User: The target is ribosome-recycling factor from Shewanella halifaxensis, and I have a 68-residue minibinder for it. Where does it sit?

Target: MINEIKSDAQTRMDKCVESTKTQMAKVRTGRAHPSLLDTIQVPYYGSLTPLKQVASVSIGDARTLTVSVFDRTMIAAVEKAIMSSDLGLNPMSAGATIRIPLPALTEERRKDLIKVVRAEAENGRIAIRNVRRDANSNVKELEKEKECTEDDVRRSEDDVQKLTDAHIKLVDDVLAAKEKELMEF

Starting binder: GEDEEDEEDEEDGEQRRRIMEIYRSMFKFMSDEPEEGYAKLMELYKNGNEKERKVIQRLMLLKLQLSQ

Predicted complex (target, then binder):
Amino acid sequence: MINEIKSDAQTRMDKCVESTKTQMAKVRTGRAHPSLLDTIQVPYYGSLTPLKQVASVSIGDARTLTVSVFDRTMIAAVEKAIMSSDLGLNPMSAGATIRIPLPALTEERRKDLIKVVRAEAENGRIAIRNVRRDANSNVKELEKEKECTEDDVRRSEDDVQKLTDAHIKLVDDVLAAKEKELMEF
Amino acid sequence: GEDEEDEEDEEDGEQRRRIMEIYRSMFKFMSDEPEEGYAKLMELYKNGNEKERKVIQRLMLLKLQLSQ
Repeated sequence: MINEIKSDAQTRMDKCVESTKTQMAKVRTGRAHPSLLDTIQVPYYGSLTPLKQVASVSIGDARTLTVSVFDRTMIAAVEKAIMSSDLGLNPMSAGATIRIPLPALTEERRKDLIKVVRAEAENGRIAIRNVRRDANSNVKELEKEKECTEDDVRRSEDDVQKLTDAHIKLVDDVLAAKEKELMEF
Repeated sequence: GEDEEDEEDEEDGEQRRRIMEIYRSMFKFMSDEPEEGYAKLMELYKNGNEKERKVIQRLMLLKLQLSQ
């Protein structure tokens, strides 16, 4: 009974670590998405209008965005809105098209990415601690039903805690490896 | 002596929870649920304060840079 509970806890904690590994491996394989400009609003007929309603945004060649403005009279307003967005973008117009070179990846931006992956690692640690909580609760229920002793509960809680600490360390190792990869990128 | 811990802790805790949600949604956008992650990020942008909106914009730029 207690051995089954501990074995189940180990299996579930193994799955938590594997899930963290799988999720971390998916970072950097995402599709290019021109979503950067979705947050920009342009004055249009006296109201602020999302940029995507007055222009088509696409990925240009490496490290550029291309903005094709539907109405040529709006080109200056769109360009000004992009420049004013506090993103360090320097749009350049050619006809009805605006080309935006993307700024270089800075150390501050790498730190933002690390915070994103740290949040996912914390989800992994939380999941492992929930498994510990469930296992300890199940063992305590066995004591209540007199299927094990108070000494059995105490030993089981120590064993489950050791299991928890080991799996938390595995998540920390996964995170550290990913952080190193992202700082070298 | 300053007695601002209760107000500061609650406001800081709420801000930290919102920022953490931004990071989790960004992780989804970068990984296995990109449409759900994107939709959540835009919701957070619309309802967020200036700090939260700036974080989302920086993360959006970052994702585009990584896709290149």

Reply: Its three helices lie against a site made mostly of target helices and loops, with hydrophobic patches among charged residues. Every structure and binding effect here is a prediction model's presumably sensible guess, not a measurement.

User: What does L64F do in the binder?

Reply: It is predicted to bind far worse. Binder Leu64, on helix 3, nestles against target Leu36, Leu65 and Leu102. A ring may be too bulky there, though the model cannot place this design reliably.

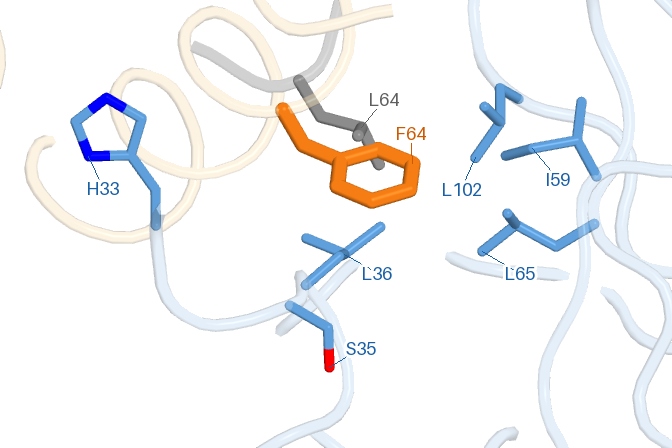
L64F, with the old side chain gray, the new one orange, and target residues including Leu36, Leu65 and Leu102 blue. Each close-up shows one of several predicted models, with close polar atoms joined by dashes; the text follows the consensus of the predictions, so the two can differ.

User: And R24S, M26I and L66M?

Reply: That design ranks worse. Originally, binder Arg24 grazes the target, Met26 meets target Val116, and Leu66 meets target Leu113 and Phe185. With no dependable new pose, the cause is unclear.

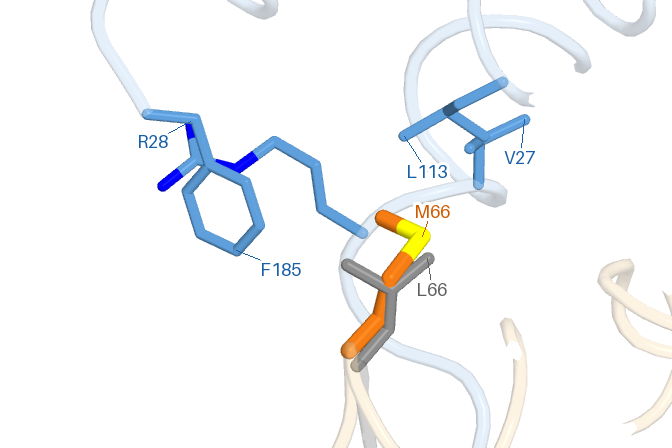
L66M beside target Leu113 and Phe185.

User: What about Y23R, Y38F and M60P?

Reply: They are predicted to be very damaging, and the pose is uncertain. The binder gives up a ring against target Lys115 and Val116, a hydroxyl near target Asp38, and a methionine against target Leu36. Proline may also distort helix 3.

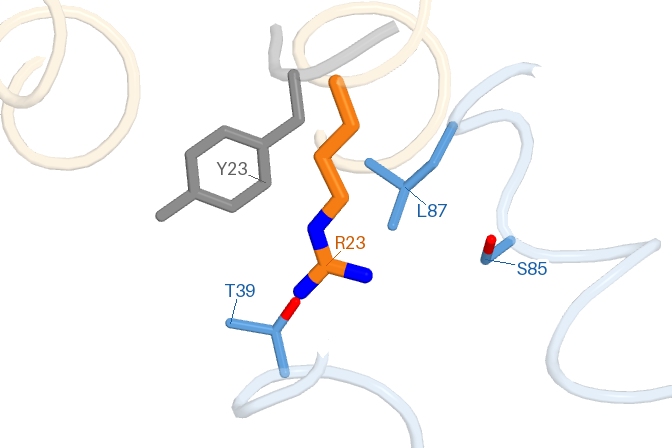
Y23R near target Thr39, Ser85 and Leu87, with the old binder overlaid on the new pose.

User: M26W, D32T and Y38H?

Reply: The model finds binding much less likely and offers no trustworthy placement. Threonine cannot keep binder Asp32's salt bridge to target Lys26, and tryptophan may crowd target Val116, but no mutation can be singled out.

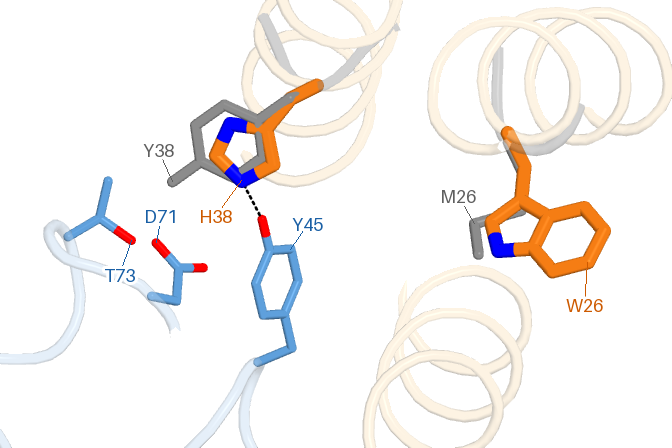
Y38H and M26W with target Tyr45, Asp71 and Thr73, the old binder overlaid on the new pose.

User: How does Q65F fare?

Reply: It ranks better and becomes the working design. Binder Gln65, on helix 3, touches target Leu105 and hydrogen-bonds to the backbone of Pro103. Phenylalanine trades that bond for packing across target Pro103, Ala104, Leu105 and Arg109, suggesting this patch prefers a nonpolar partner.

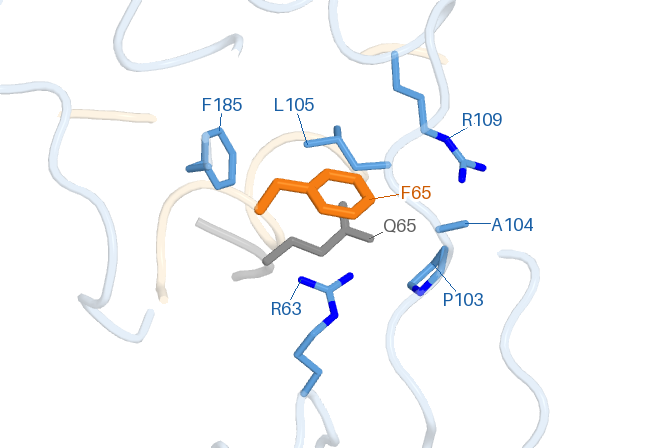
Q65F beside target Pro103, Ala104, Leu105 and Arg109.

User: What if that design takes G1S, S31T, Y38H and F65I?

Reply: Predicted binding improves, so all four carry forward. Binder Ile65 keeps target Pro103 and Leu105, while Thr31, in a loop, adds target Val27. On helix 2, His38 exchanges target Thr39 for Ser35 and a hydrogen bond to Asp38. Binder Ser1 makes no lasting contact. The credit cannot be divided.

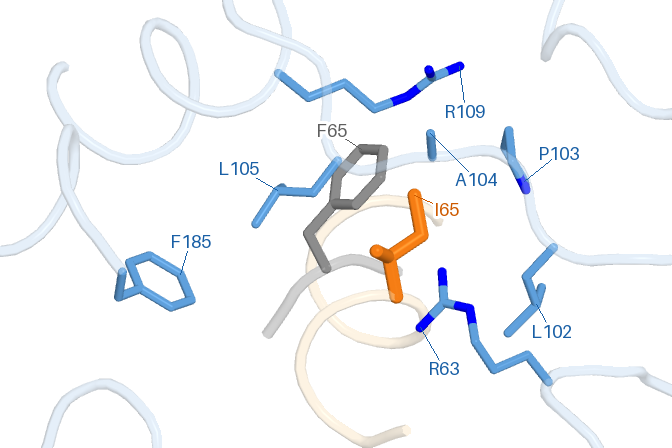
F65I beside target Pro103 and Leu105.

User: And Q57N?

Reply: It is predicted to impair binding. Binder Asn57 still hydrogen-bonds to target Thr39 and touches Leu87, but no longer packs against Thr39. Glutamine's extra methylene probably gives a closer fit.

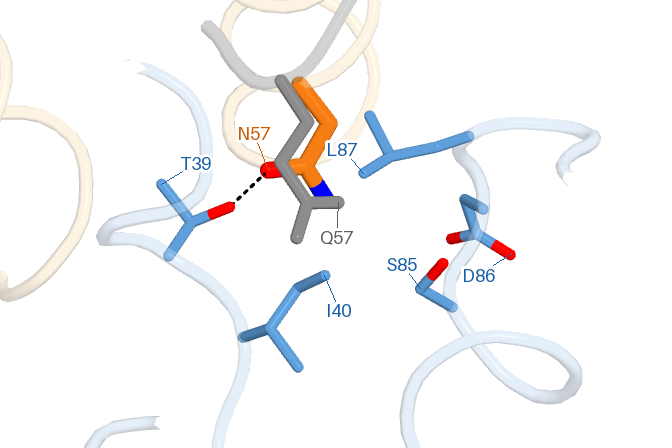
Q57N beside target Thr39 and Leu87.

User: What about M30L, P34E and M60L?

Reply: This design is predicted to bind better and becomes the working design. Binder Leu30, ending helix 1, contacts target Val27 instead of Leu113, and its backbone hydrogen-bonds to those of target Arg28 and Thr29. Binder Glu34 bonds to target Arg31's backbone, while Leu60 keeps target Leu36. A closer hold on that target loop may explain the gain.

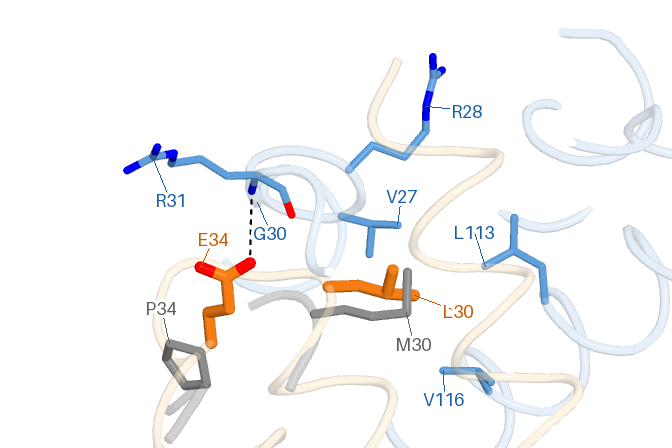
M30L and P34E with target Val27, Arg28 and Arg31.

User: L61G, L64F and I65L?

Reply: The result ranks far worse. Binder Leu61 fits against target Leu36, Leu87, Leu89 and Pro103, whereas glycine hardly reaches the surface. Binder Phe64 and Leu65 remain well packed, so a cavity or looser helix at 61 is a plausible, unproven cause.

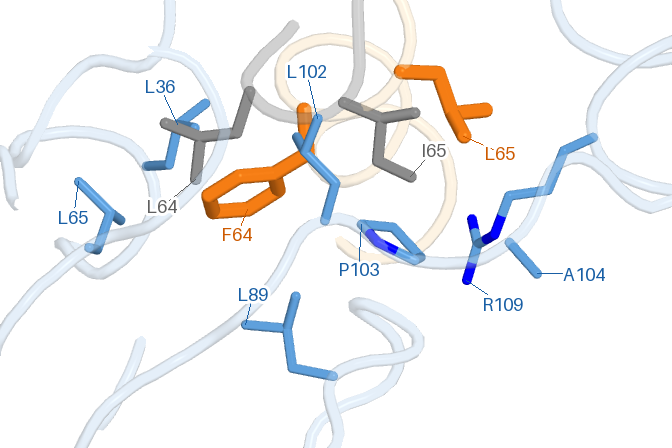
L64F and I65L among target Leu36, Leu102 and Pro103.

User: How about F29T, Y45N and L64T?

Reply: Binding is less likely, by the model. Binder Thr29 loses target His33, and Asn45 nearly lets go of target Thr39. Binder Thr64 keeps three target leucines but also loses His33. These smaller, polar side chains probably bury less surface.

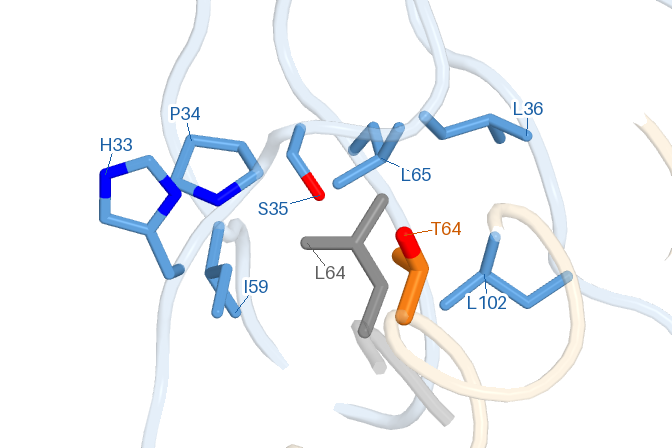
L64T near target His33, Leu36, Leu65 and Leu102.

User: F27S, L62M, L64V and Q68W?

Reply: Together they are predicted to impair binding severely. Binder Phe27 spans target Gln23, Met24, Val27, Val116, Val117 and Glu120, whereas serine only hydrogen-bonds to Glu120. Binder Met62 retains just target Leu113, and Val64 just target Leu102. Binder Trp68 spreads over target Ile59 to Arg63, apparently without compensating.

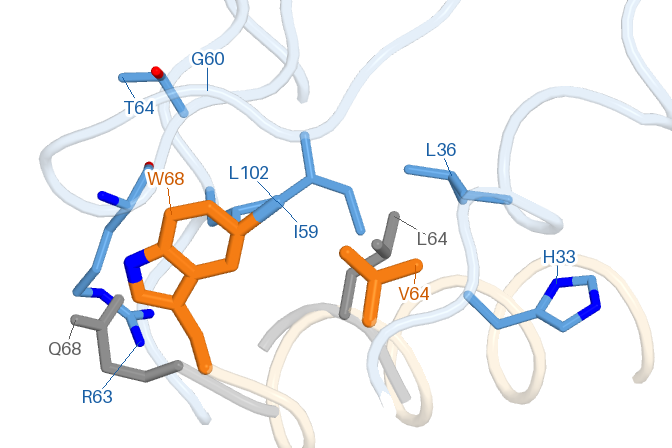
Q68W and L64V with target Ile59, Arg63 and Leu102.

User: What do M20Q, T31G, Y45W and S67A do?

Reply: They are predicted to be tolerated, ranking about level, so the working design stays. Binder Gln20 and Gly31 only brush the target. Binder Trp45 and Ala67 lose hydrogen bonds to the target backbone but still lie against target Thr39 and Ala32, respectively, which may suffice.

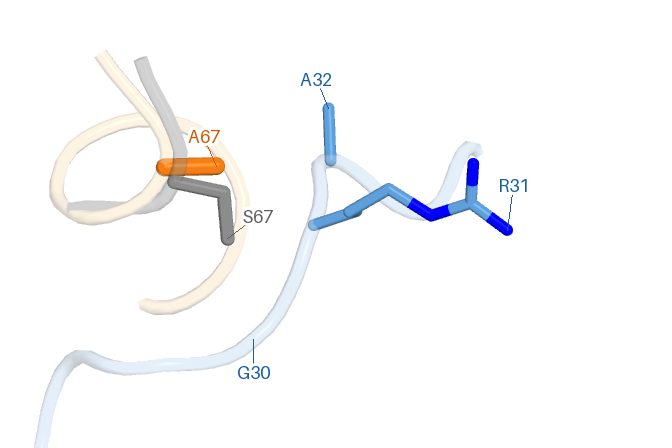
S67A beside target Gly30, Arg31 and Ala32.

User: Y23W, D32W and Q68E?

Reply: Predicted binding is worse. Binder Trp23 keeps target Lys115 and Val116, and Glu68 gains a salt bridge to target Arg63. However, binder Trp32 forfeits the bridge to target Lys26, and Leu30 loses its backbone bonds, which together may outweigh that gain.

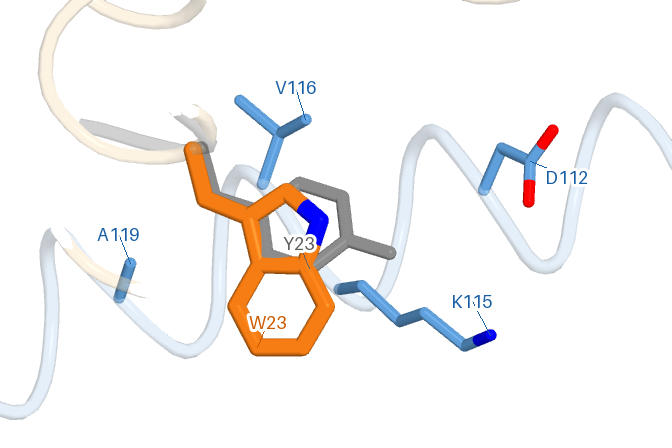
Y23W beside target Lys115 and Val116.

User: And T31G, H38F and I65L?

Reply: That combination ranks worse. Binder Phe38 still meets target His33 and Ser35 but lacks histidine's hydrogen bond to Ser35. Binder Leu65 holds target Pro103 while losing Leu105 and Arg109, and Gly31 only skims target Lys26. Any of these could contribute.

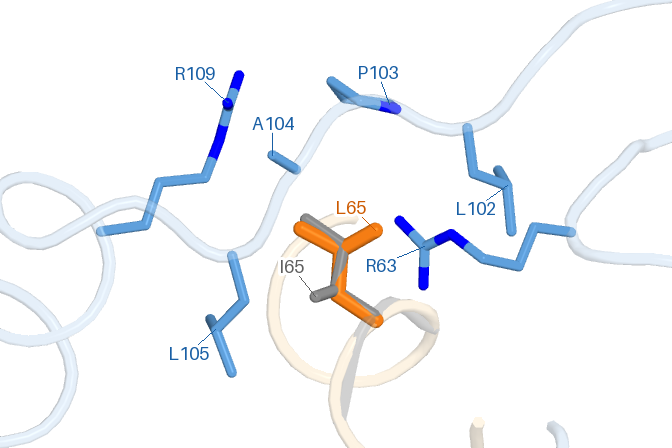
I65L near target Pro103, Leu105 and Arg109.

User: H38A, L64H, I65F and Q68F?

Reply: By the model, this design is far less likely to bind. The pose shifts: binder Ala38 has no stable contact, His64 leaves target Leu65 and Leu102, and Phe68 moves from target Arg63 to Lys26 and Val27. Binder Phe65 keeps isoleucine's partners. Polar histidine may suit the leucine cluster poorly.

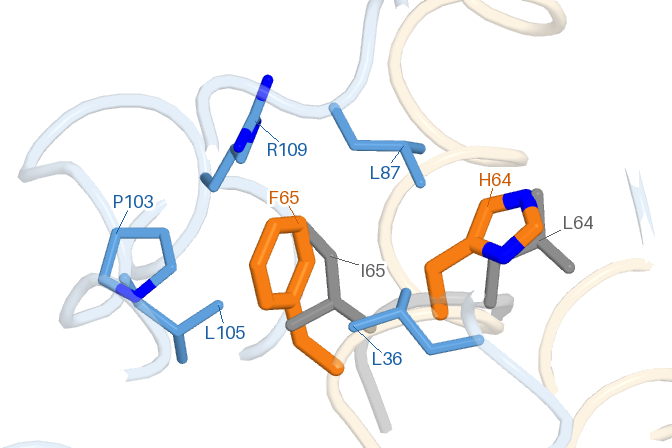
I65F and L64H with target Leu36, Leu87 and Pro103, the old binder overlaid on the new pose.

User: What does Y23Q do?

Reply: Predicted binding is essentially unchanged, and the mutation is not kept. The binder's glutamine covers target Lys115 and Val116, as tyrosine does, and adds Ala119, so a ring seems unnecessary here.

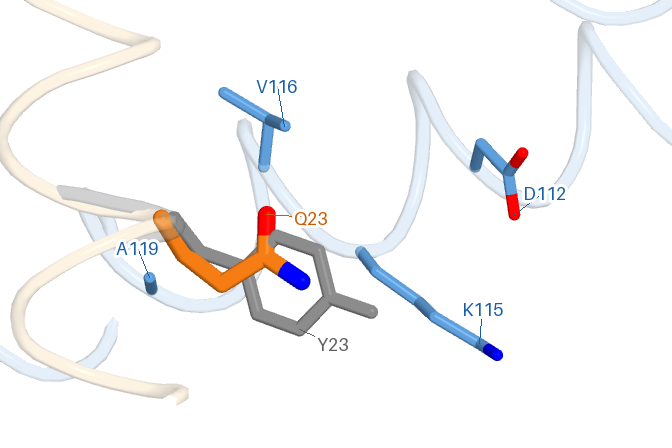
Y23Q beside target Lys115, Val116 and Ala119.

User: And M26L?

Reply: It is predicted to be damaging. Both side chains touch target Val116, so the local contacts do not explain it. Elsewhere, binder His38 loses its bond to target Ser35, and Leu61 loses target Leu89, perhaps reflecting a subtle repositioning.

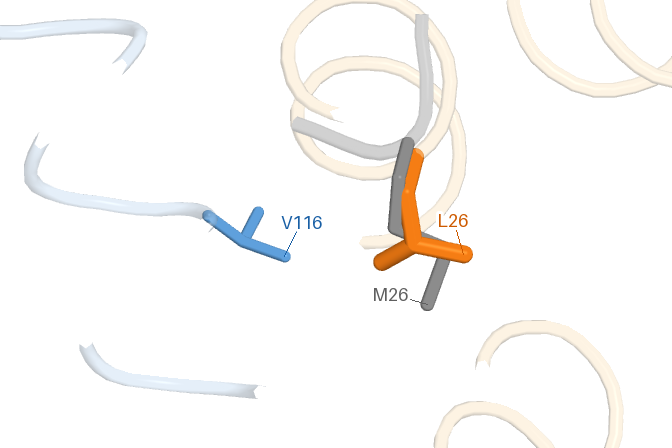
M26L beside target Val116.

User: F27V, L66V and S67Q?

Reply: This design ranks worse. Binder Val27 no longer reaches target Gln23, Met24, Val27 or Val117, and binder Val66 loses target Leu113 and Phe185. Binder Gln67 bonds to the backbones of target Lys26 and Val27 instead of Arg31. The valines probably underfill their sites.

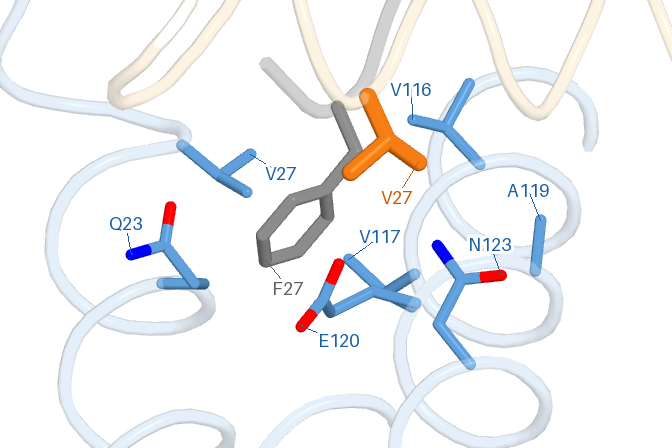
F27V among target Val116, Ala119 and Glu120.

User: Which design is best overall?

Reply: The working design, carrying G1S, M30L, S31T, P34E, Y38H, M60L and Q65I relative to the start. It is predicted to bind far better than the starting binder, with a confidently modelled interface.

Sequence: SEDEEDEEDEEDGEQRRRIMEIYRSMFKFLTDEEEEGHAKLMELYKNGNEKERKVIQRLLLLKLILSQ

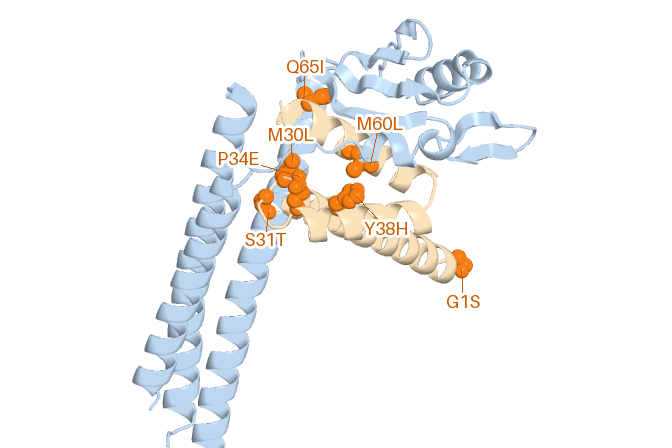
The whole final complex, target pale blue and binder pale orange, with side chains that differ from the start as orange spheres.

User: What does this target want from a binder?

Reply: The predictions favor a well-filled hydrophobic core. Binder Phe27 bridges the target helices bearing Met24 and Val116, while binder Leu61, Leu62, Leu64 and Leu66 cover the surface around target Leu36, Leu102 and Leu113. At binder position 65, phenylalanine outranks glutamine, and isoleucine appears in the best design.

Around that core, they favor binder Met26, Gln57 against target Thr39, Asp32 paired with target Lys26, and a hydrogen-bonding His38. Binder Leu30 and Glu34 engage the target loop's backbone, although Leu30's bonds also vanish in a design that ranks level. Binder positions 20, 23, 31, 45 and 67 appear to allow some variety.

The predictions argue against Phe64, Asn57 and Leu26 in the binder, each unfavorable alone. Less certainly, because those mutations come in groups, they discourage shrinking positions 27, 61 or 66, making 64 polar, or putting proline in helix 3.